# Side-chain swaps in a minibinder against a mycobacterial DUF732 protein

Target, a DUF732 domain-containing protein from Mycobacteriaceae: MDKIKMLMTILAGAGVALWTAGVATADDYMFLDEVRQKVGAPISAEHALKLGHVACDAIRDGVNSGLSFGSARAKADEAVGWAQQDMGLSMSMPDGMFLVEAAEHQLC

Starting minibinder, 84 residues: SEEERRRVAERIRELIRELSPLIRKIREGKASARERAEFLAKAEELFELFREALANGWLDVQGDPEFDAFYRALLEAEELVRAA

Predicted complex (target, then binder):
């Protein structure tokens, strides 16, 4: 009973985090709100958060490798473009740039 | 300024014209190392200028299927160059 309950608790915790955005932070909520205001294409909260983290990782990696912030942001714009296309989304180039801006404001 | 707006818009159009044949060559597997390097440099410039134009309200390409097709092809070409 305890082993089954522990396993179900672990799986439920991981599953909830993966599908419901689990324990969303205040930064996640503010990011999603800005995305809803600025991005025209419909996008789920899950996909938006994944793309937001792609953007932040690309900015951080660029800055850490010695790029200017402007060049690091351009890399993030490119990375979000790739990632959204691989996810099968239909985001325009402006939509991707607005999402990167929202991530800069709220997540990074 | 209107002069700056026109200059940026013209450079974006020029970049799209120059990138289109490079994208075609990359997608066909026929681009040289020099052409791949030229592609990457011009694509980066396009992203920088496009963001500047967007922030200033100088361009509106939302819902333009021709531009959207170019954007998808550009992203595919970038992925191919990175994988090589």
């Amino acid at each position: 009973m305890d082993k089954i309950k522990m396993l179900m608790t672990i799986l439920a915790g991981a599953g909830v985090a993966l599908w419901t955005a689990g324990v969303a932070t205040a930064d996640d909520y503010m990011f999603l709100d800005e995305v809803r205001q600025k991005v025209g294409a419909p996008i789920s909260a899950e996909h938006a958060l994944k793309l937001g983290h792609v953007a932040c990782d690309a900015i951080r990696d660029g800055v850490n490798s010695g790029l200017s912030f402007g060049s690091a942001r351009a890399k993030a714009d490119e990375a979000v473009g790739w990632a959204q296309q691989d996810m099968g989304l239909s985001m325009s180039m402006p939509d991707g740039m607005f999402l990167v801006e929202a991530a800069e404001h709220q997540l990074c | 300024s209107e002069e700056e707006r026109r200059r940026v818009a013209e450079r974006i159009r020029e970049l799209i014209r120059e990138l289109s044949p490079l994208i075609r060559k990359i997608r066909e597997g026929k681009a040289s190392a020099r052409e791949r390097a030229e592609f990457l440099a011009k694509a980066e410039e396009l992203f920088e200028l496009f963001r500047e134009a967007l922030a200033n309200g100088w361009l509106d390409v939302q819902g333009d299927p021709e531009f959207d097709a170019f954007y998808r092809a550009l992203l595919e070409a970038e992925e191919l160059v990175r994988a090589a």

The site is mostly helical. Target M93, P94, M97 and F98 form a hydrophobic patch, flanked by charged R73, D77 and E78 and a stretch carrying W82, Q85 and D86. The binder meets it with helix 2, helix 3 and the loop between them. All structures and binding effects here are computed, not measured. Each design is built on the running best and compared with it.

## F50→Y

Binder F50→Y is predicted to diminish binding sharply. F50 rests against target M93, P94 and M97, whereas the tyrosine variant cannot be placed reliably. The added hydroxyl probably suits this nonpolar patch poorly. The start remains the running best.

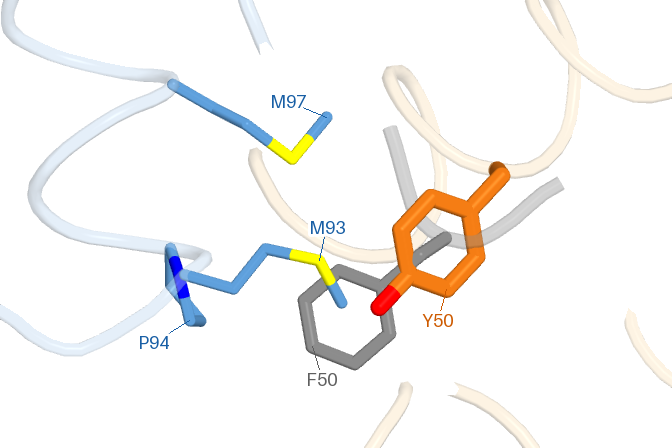
F50→Y beside target M93, P94 and M97, with the old side chain gray, the new one orange and target residues blue. Only one of the repeated predictions is pictured each time, with dashes for its possible hydrogen bonds; a bond that most other predictions lack is treated as absent in the text.

## R82→Q

The swap R82→Q is expected to reduce affinity greatly. Binder R82 lies against target W82, but glutamine keeps no stable contact. The binder also shifts, separating its F47 from target M93 and its F50 from P94, and breaking the hydrogen bond from its R51 to the target M97 backbone. Arginine's long side chain may help steady the whole pose.

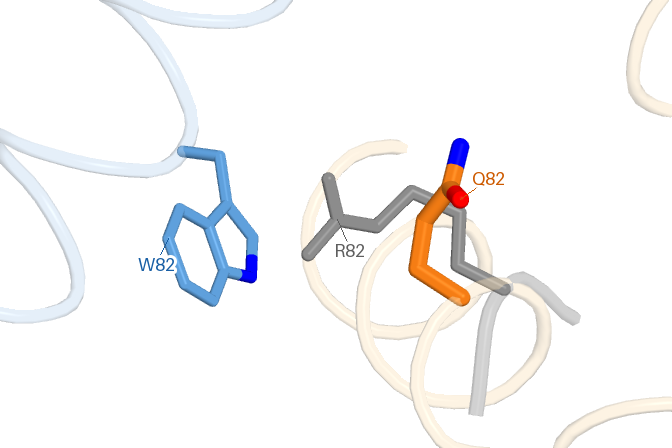
R82→Q, shown with target W82.

## F47→Y

With F47→Y, the design is predicted to boost binding, and it becomes the running best. Tyrosine keeps phenylalanine's contacts with target D77, E78, M93 and M97 and adds A74, while binder E44 settles against target S71. This position straddles nonpolar and acidic surface, which may explain why a hydroxyl suits it better than position 50.

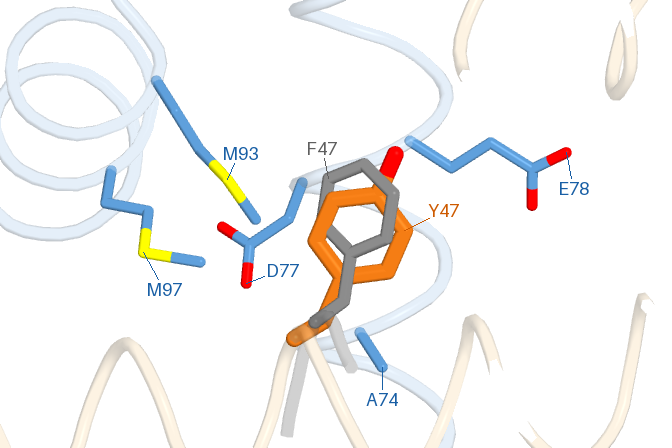
F47→Y among target A74, D77, E78, M93 and M97.

## E78→N

Binder E78→N is expected to reduce affinity by a wide margin. The glutamate touches the target's own E78 despite their like charges. Asparagine removes that repulsion, yet no dependable pose emerges. It may be too short to preserve the packing.

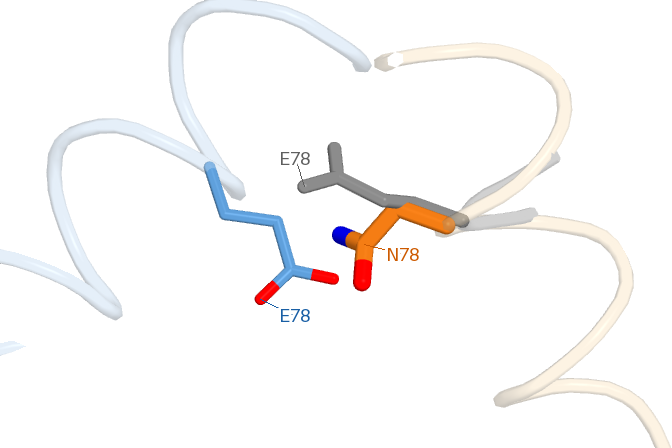
Binder E78→N near target E78, with the variant laid onto the earlier pose.

## F50→H + R82→E

Together, F50→H + R82→E are predicted to diminish binding severely. Binder F50 covers target M93, P94 and M97, while binder R82 now only grazes target E78 and W82. The variant has no trustworthy pose. A polar ring on the hydrophobic patch and an acid near target E78 could each hurt, but their effects cannot be separated.

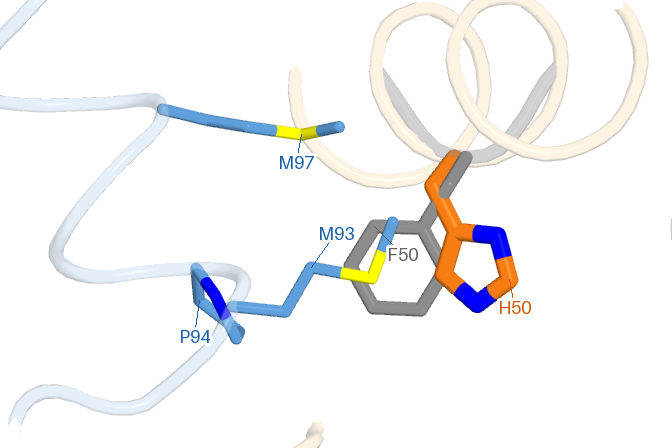
F50→H superimposed on the earlier pose, with target M93, P94 and M97.

## E44→H + D68→P

The pair E44→H + D68→P is expected to reduce affinity steeply. Binder E44 hydrogen-bonds to target S71, and binder D68 brushes target S92. After the swaps, the binder's placement is uncertain. Histidine may lose the hydrogen bond, and proline may distort helix 3; either or both could be responsible.

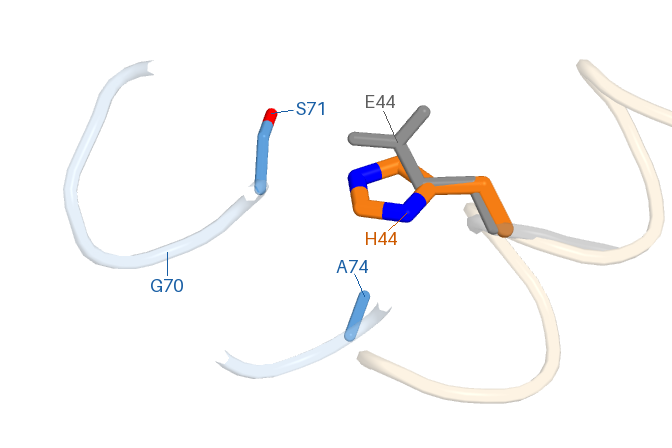
E44→H laid onto the earlier pose, near target G70, S71 and A74.

## Y47→K

Swapping Y47→K is predicted to diminish binding drastically. The binder's ring spans target A74, D77, E78, M93 and M97, and with lysine no convincing complex forms. Although lysine could pair with the acids, a thin, flexible chain is probably a poor substitute for that broad aromatic surface.

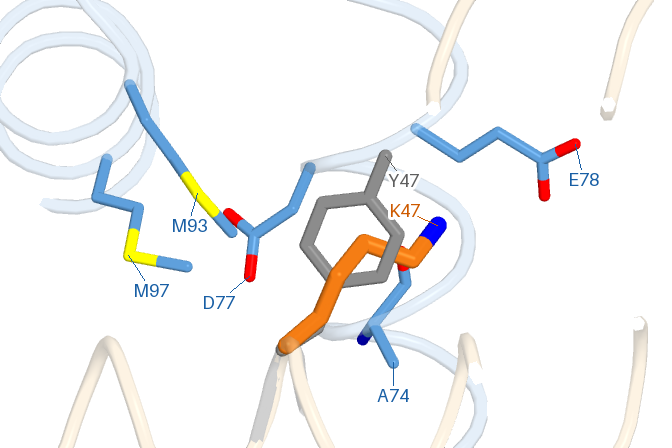
Y47→K overlaid on the earlier pose, with target A74, D77, E78, M93 and M97.

## Y71→F + L75→A

Combining Y71→F + L75→A is expected to reduce affinity greatly. Binder Y71 sits on target S92 and M93, and binder L75 on target G81, W82 and Q85. The variant cannot be positioned with confidence. It loses both a hydroxyl and hydrophobic bulk from the contact face of helix 3, so neither swap can be singled out.

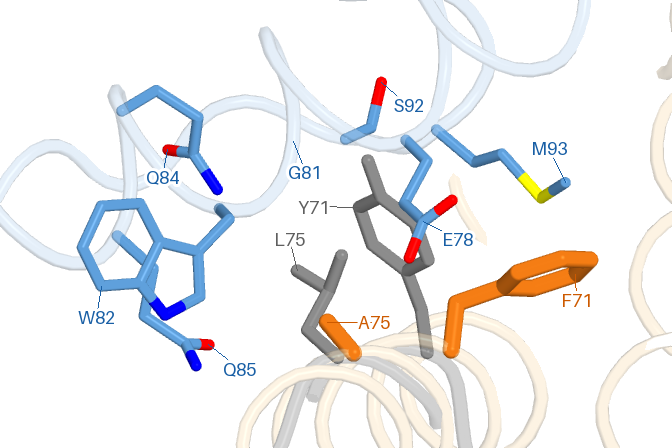
Y71→F + L75→A laid onto the earlier pose, with target E78, G81, W82, Q84, Q85, S92 and M93.

## R72→L

R72→L is predicted to diminish binding strongly. Binder R72 only skims target Q85, and leucine finds no lasting partner. The pose moves: binder Y47 leaves target D77 and E78 for S71, binder E44 trades packing on target S71 for a hydrogen bond to S68, and binder F67 meets target P94. The arginine's faint contact does not explain so large a change.

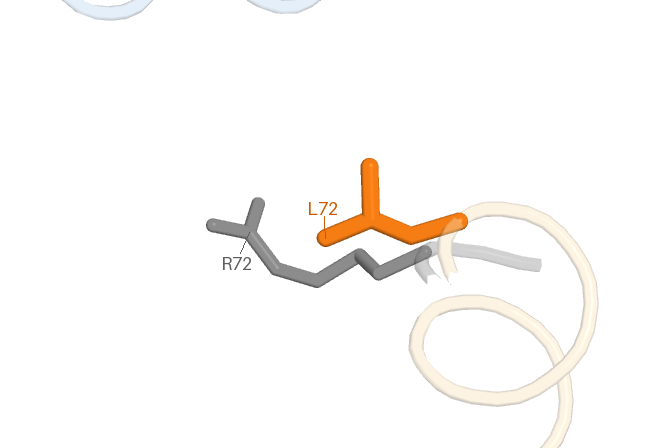
R72→L with the old binder laid onto the new pose and no target residue close enough to draw.

## E44→D

Shortening the acid with E44→D is expected to reduce affinity. Binder E44 hydrogen-bonds to target S71; aspartate instead forms a salt bridge with target K75, close to the like charge of target E78. Binder Q62 gains a hydrogen bond to target D95, and binder R72 reaches target S90 and M91, but binder Y47 loses target A74 and M97. The losses and the repulsion appear to outweigh the gains.

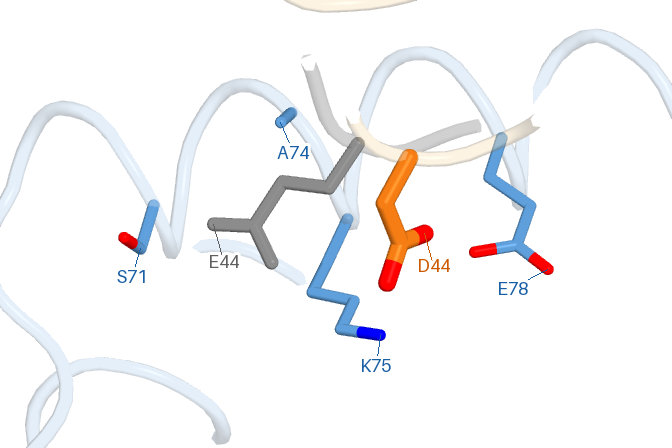
E44→D alongside target S71, A74, K75 and E78.

## E79→R

The charge reversal E79→R is expected to enhance affinity. Binder E79 touches and hydrogen-bonds to target W82. Arginine gives up that bond but stays against the ring and forms a salt bridge with target D86, while binder Q62 gains a hydrogen bond to target D95. Matching the charge of D86 is the likely benefit. The running best now carries F47→Y + E79→R.

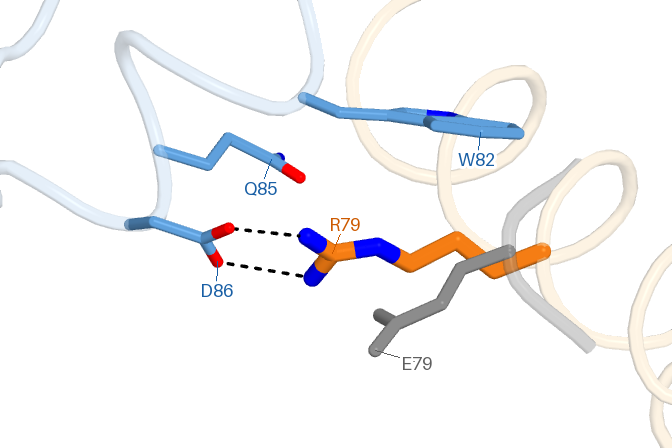
E79→R with target W82, Q85 and D86.

## E44→Y

Binder E44→Y is predicted to diminish binding sharply. The glutamate's hydrogen bond to target S71 gives way to tyrosine packing and hydrogen bonds with target K75 and E78. These contacts alone do not explain the size of the drop, though aspartate also left S71 and fared worse, suggesting that this partner matters.

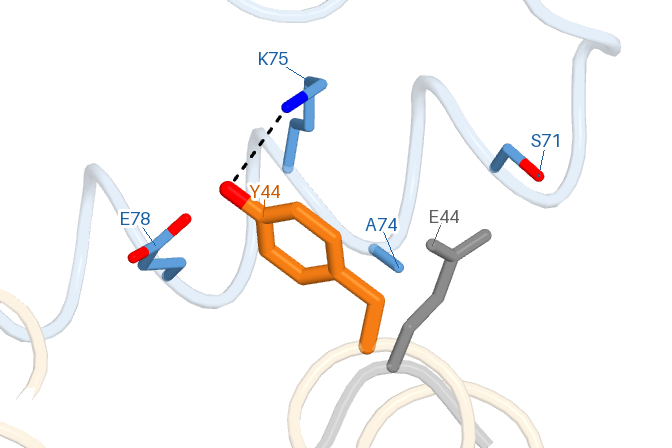
E44→Y near target S71, A74, K75 and E78.

## Y71→Q

Y71→Q is expected to reduce affinity severely. The binder's tyrosine lies over target S92 and M93, and the glutamine variant has no reliable pose. Glutamine can still form hydrogen bonds, so the missing ring is the more likely cause.

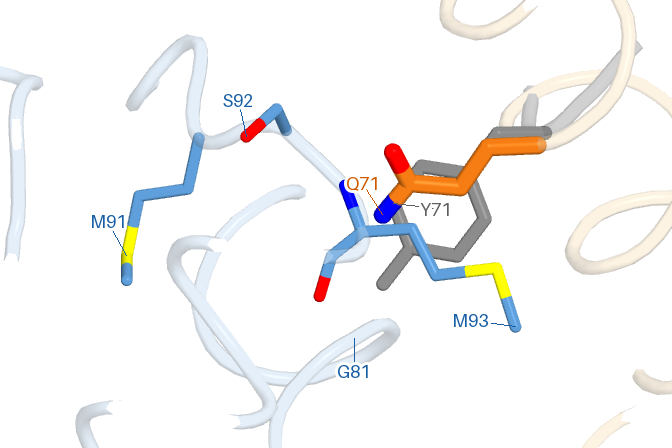
Y71→Q superimposed on the earlier pose, with target G81, M91, S92 and M93.

## F50→V + E78→Q

Made together, F50→V + E78→Q are predicted to boost binding. Binder V50 keeps target M93 and M97 but no longer reaches P94. Binder Q78 retains the packing against target E78 and W82 without the charge repulsion. Elsewhere, binder R51 gains a salt bridge with target E101, and binder R82 meets target K75.

Valine lacks the polar groups of tyrosine and histidine, and glutamine keeps the length that asparagine lacks. Either feature may help, but neither swap is tested alone. Both join the running best.

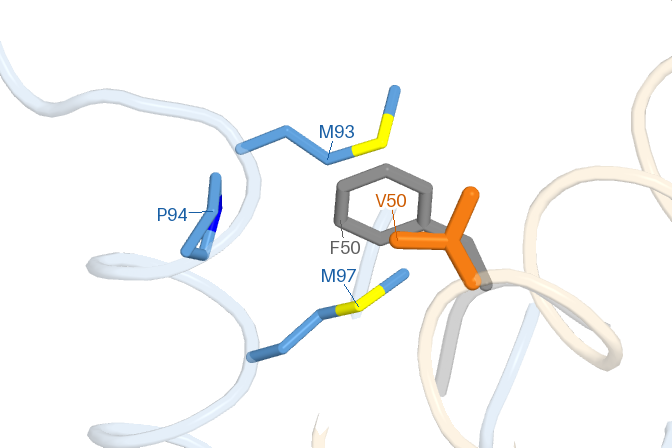
F50→V beside target M93, P94 and M97.

## L74→Y

The swap L74→Y is predicted to diminish binding greatly. Binder L74 has only a glancing contact with target M93, and tyrosine holds no steady one. Binder Q78 gains a hydrogen bond to target W82, but binder E44 loses its packing on target S71, and binder R51 loses its bonds to target E101 and the M97 backbone. The larger ring may disturb how the binder's helices sit together.

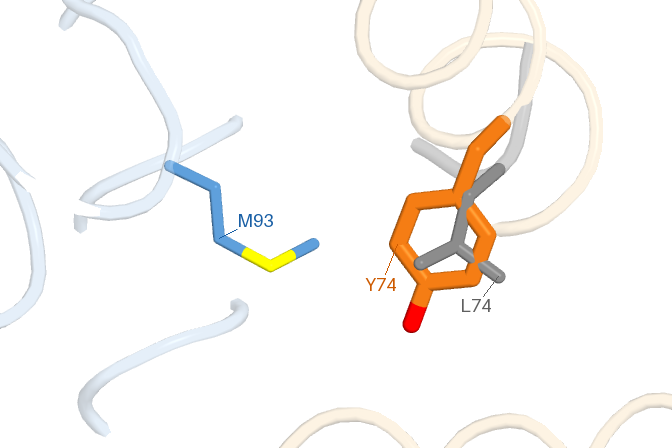
L74→Y, shown with target M93.

## R51→K + L75→S

R51→K + L75→S is expected to reduce affinity drastically. Binder R51 forms salt bridges with target D77 and E101 and hydrogen-bonds to the M97 backbone, while binder L75 nestles against target G81, W82 and Q85. No dependable pose remains. Lysine may not sustain arginine's network, and serine offers little hydrophobic surface, but their shares of the loss are unknown.

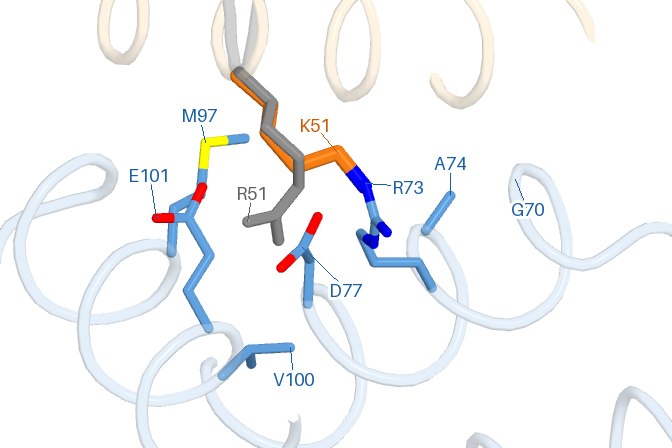
R51→K laid onto the earlier pose, with target G70, R73, A74, D77, M97, V100 and E101.

## F47→Y + F50→V + E78→Q + E79→R

The best design overall carries these four swaps, which together are expected to enhance affinity greatly over the start. Its interface is predicted with confidence.

Final sequence: SEEERRRVAERIRELIRELSPLIRKIREGKASARERAEFLAKAEELYELVREALANGWLDVQGDPEFDAFYRALLEAQRLVRAA

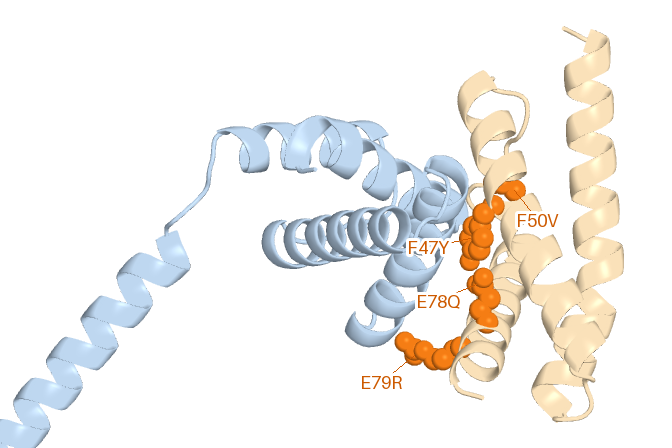
The whole final complex, with the target pale blue, the binder pale orange and side chains that differ from the start as orange spheres.

## What this target wants from a binder

The predictions favor nonpolar cover for target M93, P94, M97 and F98, supplied by binder V50, L54, V61 and F67, with tyrosines at binder positions 47 and 71 along the edge. Around this core, binder R51 bridges target D77 and E101, binder E44 hydrogen-bonds to target S71, and binder Q62 to target S92 and D95. Binder L54, V61, Q62 and F67 are never varied, so their roles rest on modelled contacts alone.

Around target W82, the favored binder has leucine at 75, a long neutral side chain at 78, and arginines at 79 and 82 that pair with target D86 and E78, respectively. The evidence for binder V50, R51, L75 and Q78 comes from paired swaps.

The predictions disfavor polar rings at binder position 50, losing the ring at 47 or 71, shortening 78 to asparagine, replacing E44 or R82, and probably small residues at 75. They also argue for caution at binder R72 and L74, which hardly touch the target, yet where the swaps tried are predicted to diminish binding sharply.